Interviewer: The target is a cyclodeaminase/cyclohydrolase domain-containing protein from unclassified Candidatus Omnitrophota.

Target sequence: MKPFRNYSLSEYTRVLSLKVPAPGGGSAAAVTAALGAALLSMVANYSFGKTGSRVKERKIKDCLRTSEQLRRRFLALVDLDAKAYLNFVKTRGAAPAKRNAARRKAAEVPMEVCKLCYKAVQLSPKLVLYGNKNLICDVRVALELLVAAFNAARVNVEINR

Starting binder: MDKKELKKKIHKAKKKLGEAYEKDPGGKEVKEAFEELEKVIAAYIKVSSEEVAEEKKELKKKK

In silico complex, binder last:
Amino acid sequence: MKPFRNYSLSEYTRVLSLKVPAPGGGSAAAVTAALGAALLSMVANYSFGKTGSRVKERKIKDCLRTSEQLRRRFLALVDLDAKAYLNFVKTRGAAPAKRNAARRKAAEVPMEVCKLCYKAVQLSPKLVLYGNKNLICDVRVALELLVAAFNAARVNVEINR
Amino acid sequence: MDKKELKKKIHKAKKKLGEAYEKDPGGKEVKEAFEELEKVIAAYIKVSSEEVAEEKKELKKKK
């Protein structure tokens, strides 16, 4: 079976809608964050040659490097979230110490989504201030997705606290 | 509010977000700081978009 991150949009949303243990809301939050990061990368790509200075060009290049690293990591977290949840489910009926360890391990994924959403959002001032002004509305779209992804992942952080 | 003031608010909101993150990366303060930074950036985008539209309108009148 291929990783969920390699599903088509149709396949992923279909599986997400079914009565199956994974993928779930934490995986969906990672997908949402990956879309946000991709939009930041798009704005960075369209901003080259438009900044007006070598210093600003370098800042945009650094933003692209970071947003692409984040996009790829968010895609990995789509599957890591599903795997961590399935591993936690397997501890049903185990001793409390074993269940609690698996629960803490599973909670690491949504916390990482929150941390990476922070890193992605921190790119937005540079892209808005130095980037292509014809595309700054897409930075706004990216922020809406990243804030939503953070809030969604945070639900799972709070449940496991 | 003009673009210069909004730029200052963006930097201030970014700083507050970093401070909230250091306390608890998944906490309510980060949630609130994210939403505040989004609002300030949205305001900046609105002013910037209106400025671009006005410049294009003035260029069409001159041609």
């Amino acid at each position: 079976m291929k990783p969920f991150r390699n599903y088509s949009l149709s396949e992923y949303t279909r599986v997400l809608s079914l009565k199956v243990p994974a993928p779930g809301g934490g995986s969906a939050a990672a997908v949402t964050a990956a879309l946000g990061a991709a939009l930041l990368s798009m704005v960075a790509n369209y901003s080259f040659g438009k900044t007006g200075s070598r210093v600003k060009e370098r800042k945009i290049k650094d933003c692209l490097r970071t947003s692409e690293q984040l996009r790829r990591r968010f895609l990995a977290l789509v599957d890591l979230d599903a795997k961590a949840y399935l591993n936690f489910v397997k501890t049903r009926g185990a001793a409390p110490a074993k269940r609690n360890a698996a629960r803490r391990k599973a909670a690491e994924v949504p916390m990482e989504v929150c941390k990476l959403c922070y890193k992605a959002v921190q790119l937005s001032p540079k892209l808005v201030l130095y980037g292509n002004k014809n595309l700054i509305c897409d930075v706004r779209v990216a922020l809406e997705l990243l804030v939503a992804a953070f809030n969604a992942a945070r639900v799972n952080v709070e449940i496991n606290r | 509010m003009d673009k210069k003031e909004l730029k200052k608010k963006i930097h201030k909101a970014k700083k507050k977000l970093g401070e909230a993150y250091e306390k608890d990366p998944g906490g309510k303060e980060v949630k609130e700081a994210f939403e505040e930074l989004e609002k300030v950036i949205a305001a900046y985008i609105k002013v910037s978009s209106e400025e671009v539209a006005e410049e294009k309108k003035e260029l069409k009148k001159k041609k």

Designer: Every structure and binding outcome here is predicted from a modeled interface, not measured.

Interviewer: The first mutant changes the binder's first helix: Lys14 to Glu, Leu17 to Arg and Gly18 to Phe. What happens?

Designer: Lys14 rests on the target's Gln122, Leu17 on its Tyr118, and Gly18 grazes both. Predicted affinity falls sharply. No reliable pose emerges, so the cause is uncertain.

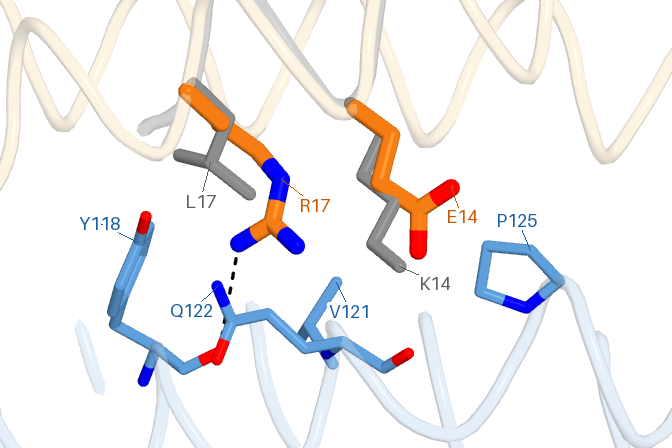
Leu17 to Arg and Lys14 to Glu near Tyr118 and Gln122, with old side chains gray, new ones orange and target residues blue. The close-ups each come from a single predicted structure, whose polar contacts are dashed; the text follows the consensus of the predictions, so the two can differ.

Interviewer: What about Lys14 to Gln, Leu17 to Ala and, in the second helix, Lys31 to Phe?

Designer: Lys31 lies against the target's Phe150. Predicted binding is improved, and this becomes the parent. Gln14 hydrogen-bonds with Gln122, Ala17 makes little contact, and Phe31 covers the target's Val147, Phe150 and Asn151. Both polar pairing and nonpolar burial may contribute.

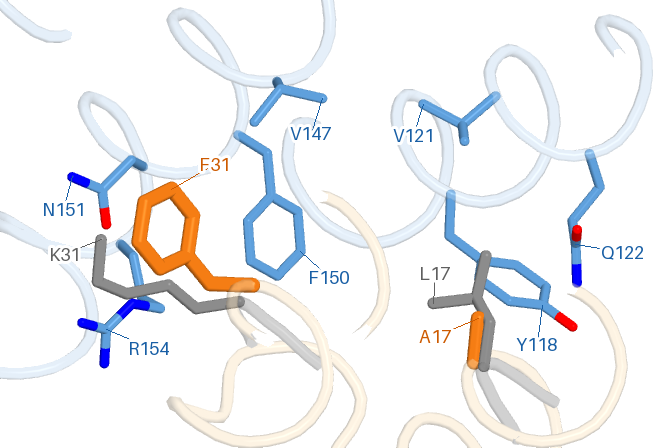
Lys31 to Phe and Leu17 to Ala near Phe150 and Tyr118.

Interviewer: And Gln14 to Glu, Leu37 to Tyr and Tyr44 to Ala?

Designer: Gln14 bonds to Gln122; on the second helix, Leu37 skims the target's Val121 and Tyr44 covers its Val128 and Leu129. The predicted effect is strongly negative, with no trustworthy pose. Glutamate lacks glutamine's side-chain hydrogen-bond donor and alanine covers little, so either could matter.

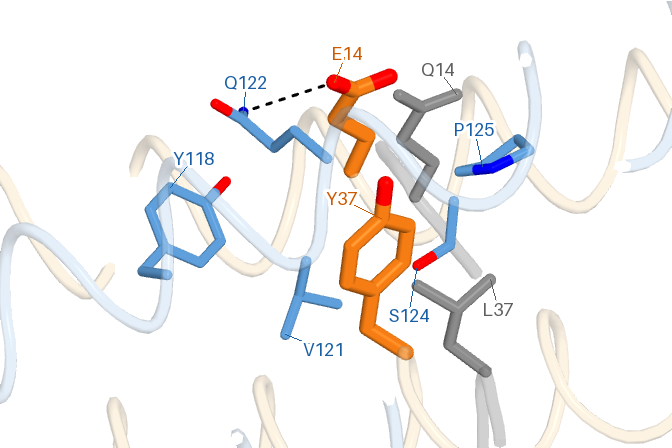
Gln14 to Glu and Leu37 to Tyr near Val121 and Gln122.

Interviewer: Asp24 to Gln, Ile41 to Phe and Tyr44 to Leu?

Designer: Asp24, in the binder's loop, forms a salt bridge with the target's Arg161, while Ile41 sits against its Ser124 and Leu143. Predicted binding is greatly reduced. The bridge disappears and the binder shifts, perhaps displaced by the larger Phe41.

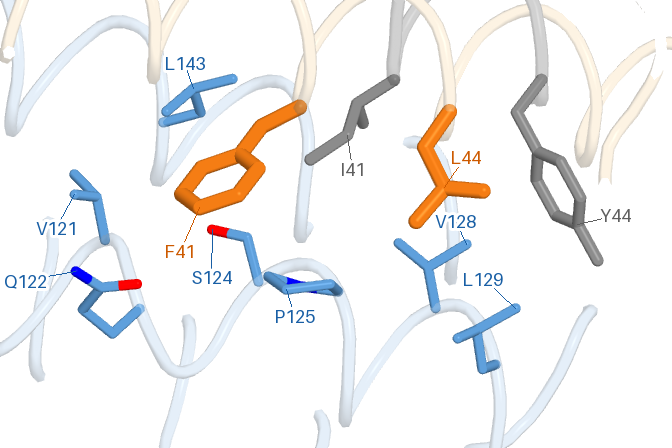
Ile41 to Phe and Tyr44 to Leu near Ser124, Val128 and Leu143.

Interviewer: How about Gly18 to His, Val30 to Arg and Glu38 to Tyr?

Designer: Gly18 grazes Tyr118, Val30 meets Phe150, and Glu38 touches Val147 near the target's similarly charged Glu144. Predicted affinity drops steeply. The pose moves and Arg30 leaves Phe150, suggesting that a long, charged side chain suits this nonpolar spot poorly.

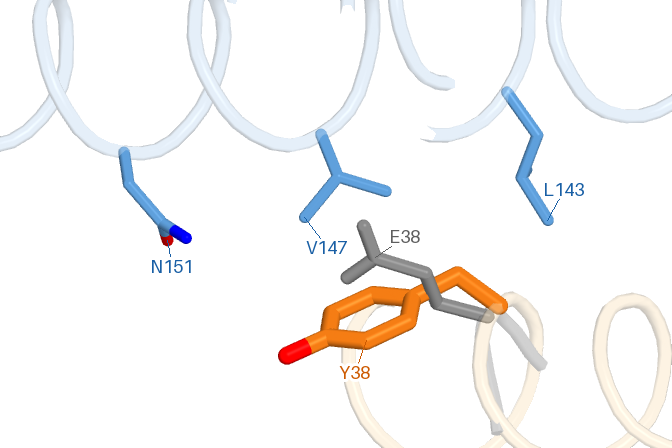
Glu38 to Tyr near Leu143 and Val147, with the old binder overlaid on the new pose.

Interviewer: Phe34 to Met, Ser49 to Lys and Val52 to Arg, all in the second helix?

Designer: Phe34 nestles among the target's Tyr118, Val121, Val147 and Phe150; the other two make no lasting contact. The mutant is predicted to boost binding and becomes the parent. Met34 keeps those neighbors except Val147. Lys49 reaches the target's Cys137, and Arg52 touches its Lys133 and hydrogen-bonds to Asn134, so a longer interface may explain the gain.

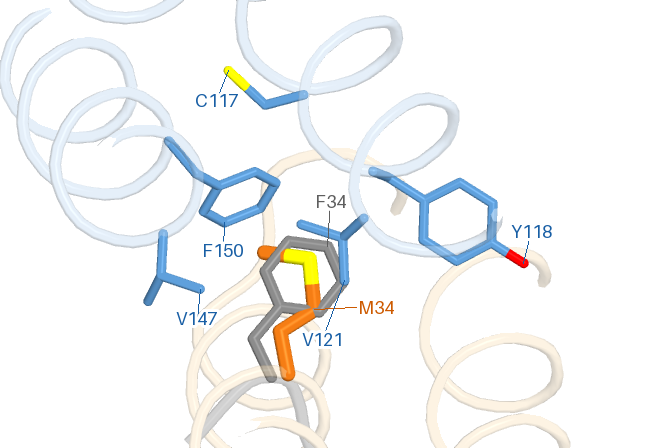
Phe34 to Met among Tyr118, Val121 and Phe150.

Interviewer: What of Gly26 to Ile, Lys28 to Asp and Glu36 to His?

Designer: The loop's Gly26 brushes the target's Met111 and Cys114, Lys28 leans on its Arg154, and Glu36 has no steady partner. Predicted binding is unchanged. Ile26 packs more closely and Asp28 forms a salt bridge with Arg154, but losing the Asp24 bridge may offset both.

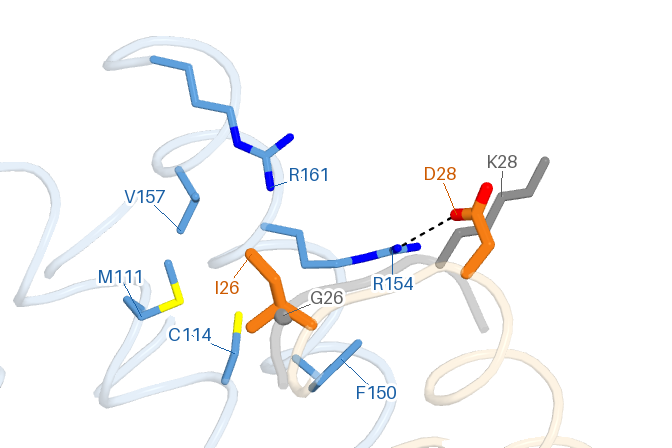
Gly26 to Ile and Lys28 to Asp near Met111 and Arg154.

Interviewer: Suppose Gly26 to Ile and Lys28 to Asp come with Gly18 to Ala?

Designer: Gly18 only skirts Tyr118 and Gln122. Predicted affinity holds level. Ala18 adds little contact, and again one salt bridge replaces another, apparently an even trade.

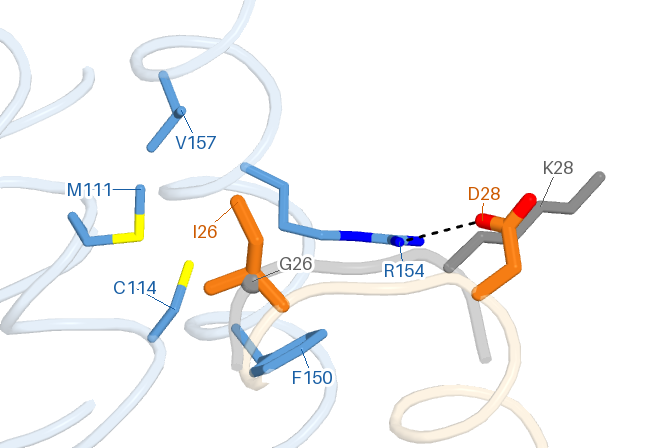
Gly26 to Ile and Lys28 to Asp near Cys114 and Arg154.

Interviewer: And Gly18 to Ala with Lys7 to Ala and Lys39 to Arg?

Designer: Lys7, on the first helix, touches Leu129, while Lys39 has no stable contact. The predicted effect is neutral. Ala7 largely lets go of Leu129 and Arg39 stays unengaged, so that edge contact seems dispensable.

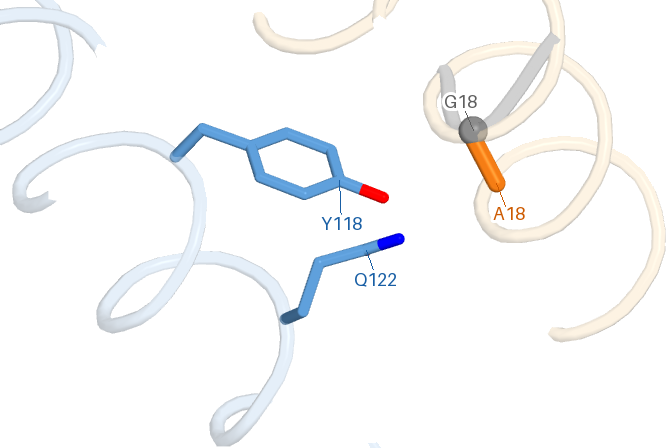
Gly18 to Ala beside Tyr118 and Gln122.

Interviewer: Gly26 to Ala, Leu37 to Arg and Ile45 to His?

Designer: Gly26 and Leu37 make glancing contacts, and Ile45 rests on the target's Ile136. This is predicted to diminish binding greatly. Arg37 hydrogen-bonds to the target's Val121 and Gln122, and His45 to its Arg140, but Gln14 loses bonds to Gln122. Burying polar groups may cost more than the new bonds repay.

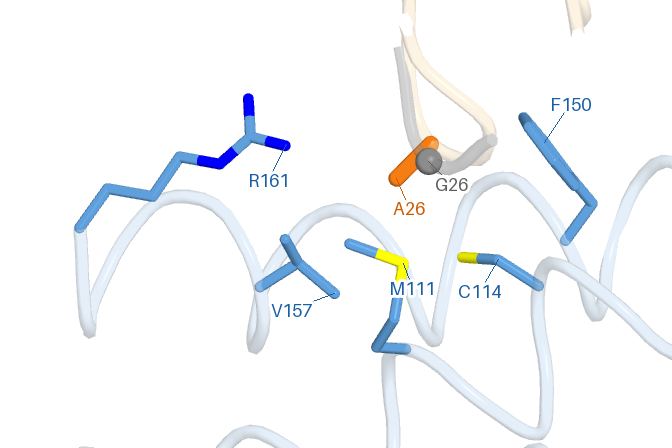
Gly26 to Ala near Met111, Cys114 and Val157.

Interviewer: How do Ile41 to Tyr, Ala42 to Met and Lys49 to Arg fare?

Designer: They start against the target's Leu143, Arg140 and Cys137, respectively. Predicted affinity falls a long way. Those contacts survive, but the binder's Lys7 and Ile10 lose theirs and Gln14 loses a backbone hydrogen bond. The added bulk may lever the first helix away.

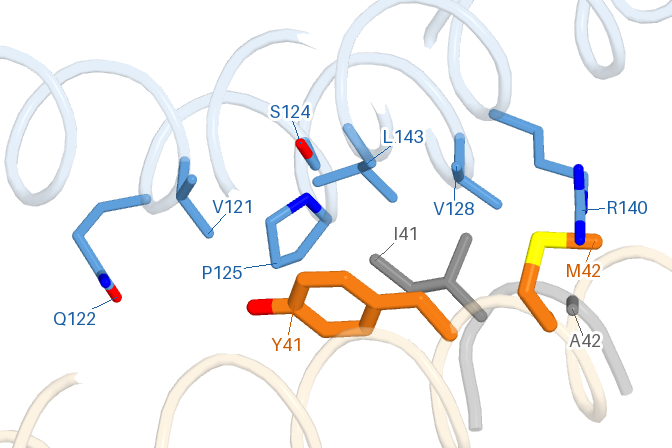
Ile41 to Tyr and Ala42 to Met near Ser124, Arg140 and Leu143.

Interviewer: Pro25 to Trp, Phe31 to Lys and Glu38 to Tyr?

Designer: The loop's Pro25 touches the target's Lys115, Phe31 covers Val147 and Phe150, and Glu38 now lies against Leu143 and Glu144. Predicted binding is heavily reduced. Trp25 widens its contacts and Tyr38 hydrogen-bonds to Glu144, but Lys31 keeps only Asn151. Uncovering the nonpolar patch probably contributes.

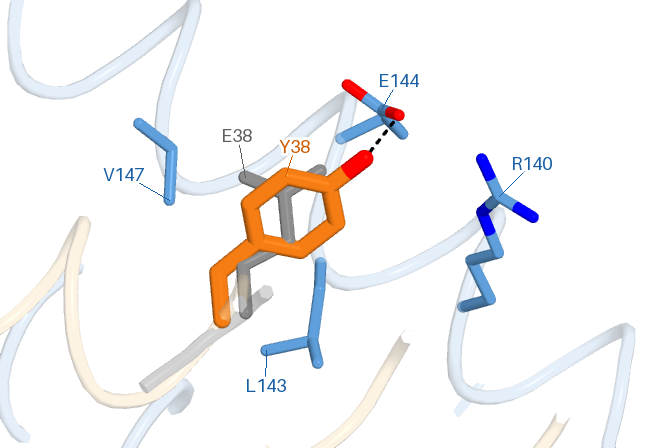
Glu38 to Tyr near Leu143 and Glu144.

Interviewer: What about Lys7 to Phe, Ile41 to Val and Arg52 to His?

Designer: Their partners are the target's Leu129 for Lys7, Ser124 and Leu143 for Ile41, and Lys133 and Asn134 for Arg52. The predicted effect is negative. Phe7 keeps its contact, but Val41 loses Ser124 and His52 hardly reaches Asn134. Valine may underfill its site.

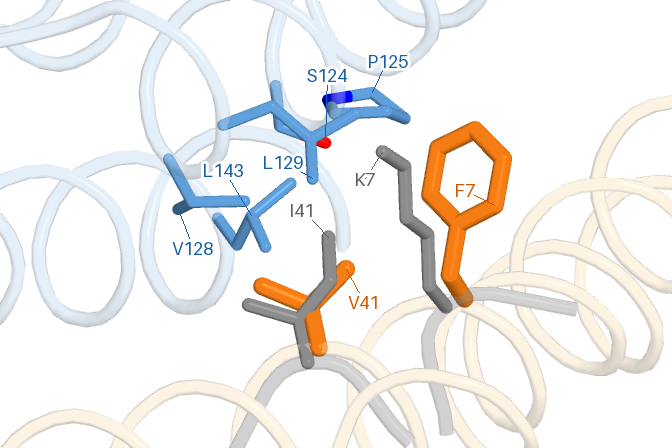
Ile41 to Val and Lys7 to Phe near Leu143 and Leu129.

Interviewer: Ala17 to Ser, Phe31 to Tyr and Tyr44 to Ile?

Designer: Ala17 grazes Tyr118, Phe31 covers Phe150, and Tyr44 spans Val128 and Leu129. Predicted affinity falls. All three replacements keep their neighbors, yet Gln14 loses packing and a backbone hydrogen bond, which may account for the decline.

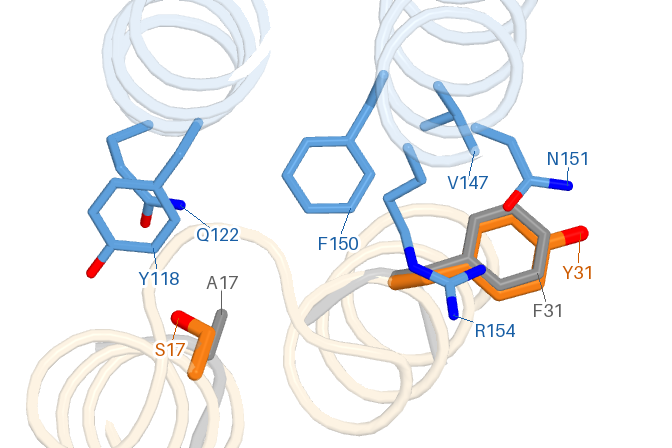
Phe31 to Tyr and Ala17 to Ser near Phe150 and Tyr118.

Interviewer: And Phe31 to Tyr with Glu35 to Arg and Ala42 to Leu?

Designer: Glu35 just brushes Val147, and Ala42 meets Arg140. Predicted binding stays about the same. Arg35 settles on Val147, Leu42 keeps Arg140, and Tyr31 preserves the ring's contacts, suggesting that either aromatic serves there.

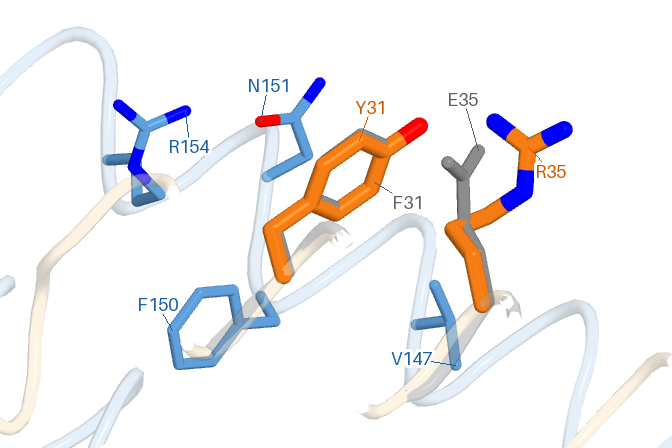
Phe31 to Tyr and Glu35 to Arg near Val147 and Phe150.

Interviewer: Gly26 to Ile, Val30 to Ala and Glu35 to Pro?

Designer: Val30 rests on Phe150, while the other two touch the target lightly. The predicted effect is severely negative. Ile26 meets Met111 and Cys114, but Ala30 and Pro35 hold no contact. Alanine is probably too short, and proline may distort the second helix.

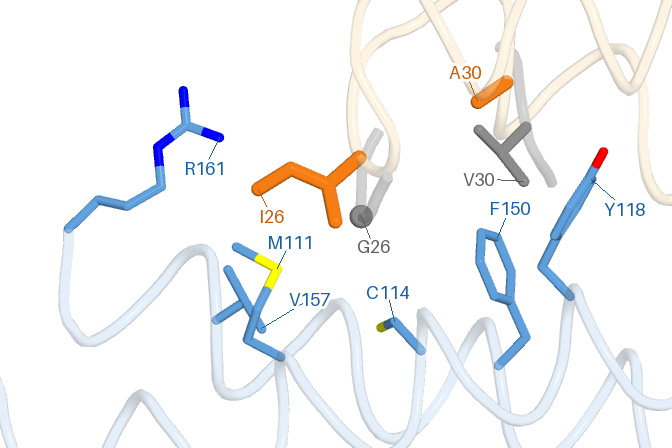
Gly26 to Ile and Val30 to Ala near Met111 and Phe150.

Interviewer: What happens with Lys7 to Tyr, Ile10 to Val and Asp24 to Gln?

Designer: The old residues meet the target's Leu129, Pro125 and Arg161, respectively. Predicted binding is reduced. Tyr7 and Val10 keep their partners, while neutral Gln24 loses the salt bridge. With no new bridge to compensate, that loss may matter.

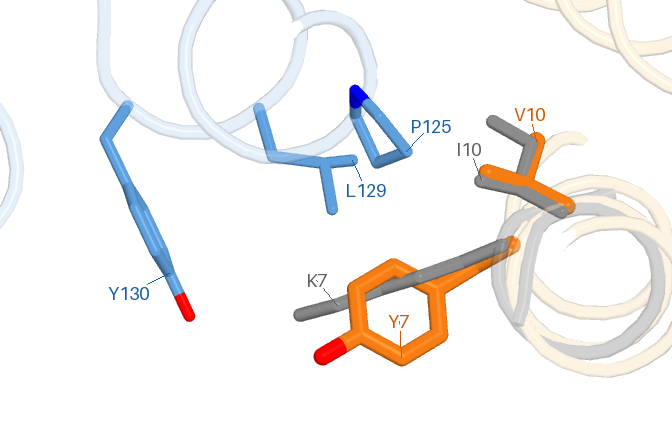
Lys7 to Tyr and Ile10 to Val near Leu129 and Pro125.

Interviewer: Gly26 to Ala, Glu38 to Ala and Arg52 to Met?

Designer: Gly26 skims Met111, Glu38 sits by Glu144, and Arg52 bonds to Asn134. Predicted affinity is essentially unmoved. Ala26 gains packing and a backbone bond to Arg154, Ala38 removes the repulsion, and Met52 keeps only Lys133. Gains and losses may cancel.

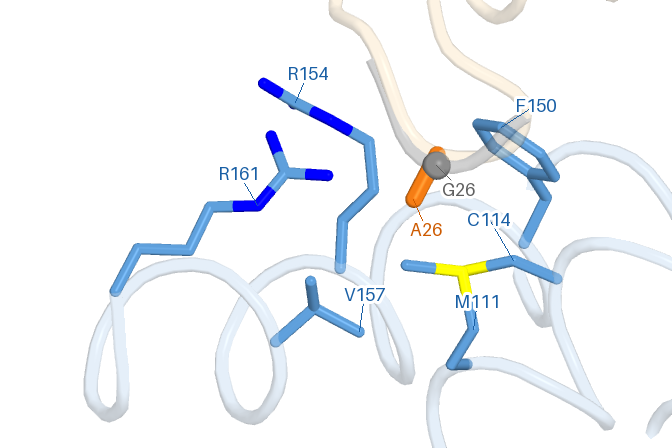
Gly26 to Ala near Met111, Cys114 and Arg154.

Interviewer: And Gln14 to Ile, Tyr21 to His and Tyr44 to Trp?

Designer: Gln14 bonds to Gln122, the first helix's Tyr21 lies on Lys115 and Tyr118, and Tyr44 covers Val128 and Leu129. The mutant is predicted to diminish binding. All three still pack, but Ile14 makes none of glutamine's hydrogen bonds, a plausible cause.

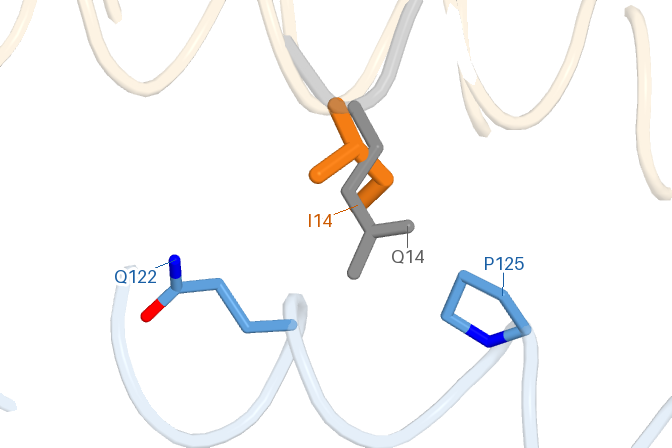
Gln14 to Ile beside Gln122 and Pro125.

Interviewer: Which design comes out best, and what does this target want?

Designer: The best carries Lys14 to Gln, Leu17 to Ala, Lys31 to Phe, Phe34 to Met, Ser49 to Lys and Val52 to Arg. Its predicted binding is improved over the start, with a confidently modeled interface.

Final binder: MDKKELKKKIHKAQKKAGEAYEKDPGGKEVFEAMEELEKVIAAYIKVSKEERAEEKKELKKKK

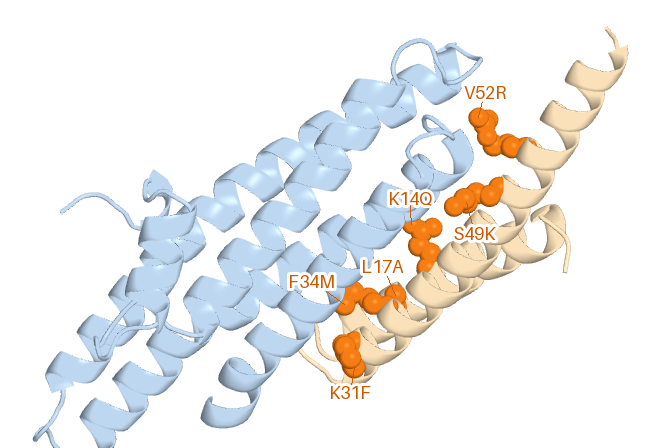
The final complex, with the target pale blue, the binder pale orange and changed side chains as orange spheres.

Designer: Changes come in threes, so single-position lessons are inferences. The predictions favor nonpolar packing along the binder's second helix: valine at 30, an aromatic at 31 and methionine at 34 around the target's Phe150, isoleucine at 41 against Leu143, and tyrosine at 44 over Val128 and Leu129. They also favor glutamine at 14 for the target's Gln122, an acid near its Arg161 or Arg154, and long side chains at 49 and 52 reaching its Cys137 and Lys133.

They disfavor rings at binder positions 18, 38 and 41, tyrosine or arginine at 37, proline within the second helix, and replacements for Gln14, Val30 or Tyr44. Extra contacts alone do not ensure better predicted binding, especially when Gln14 loses its backbone bond to the target's Gln122.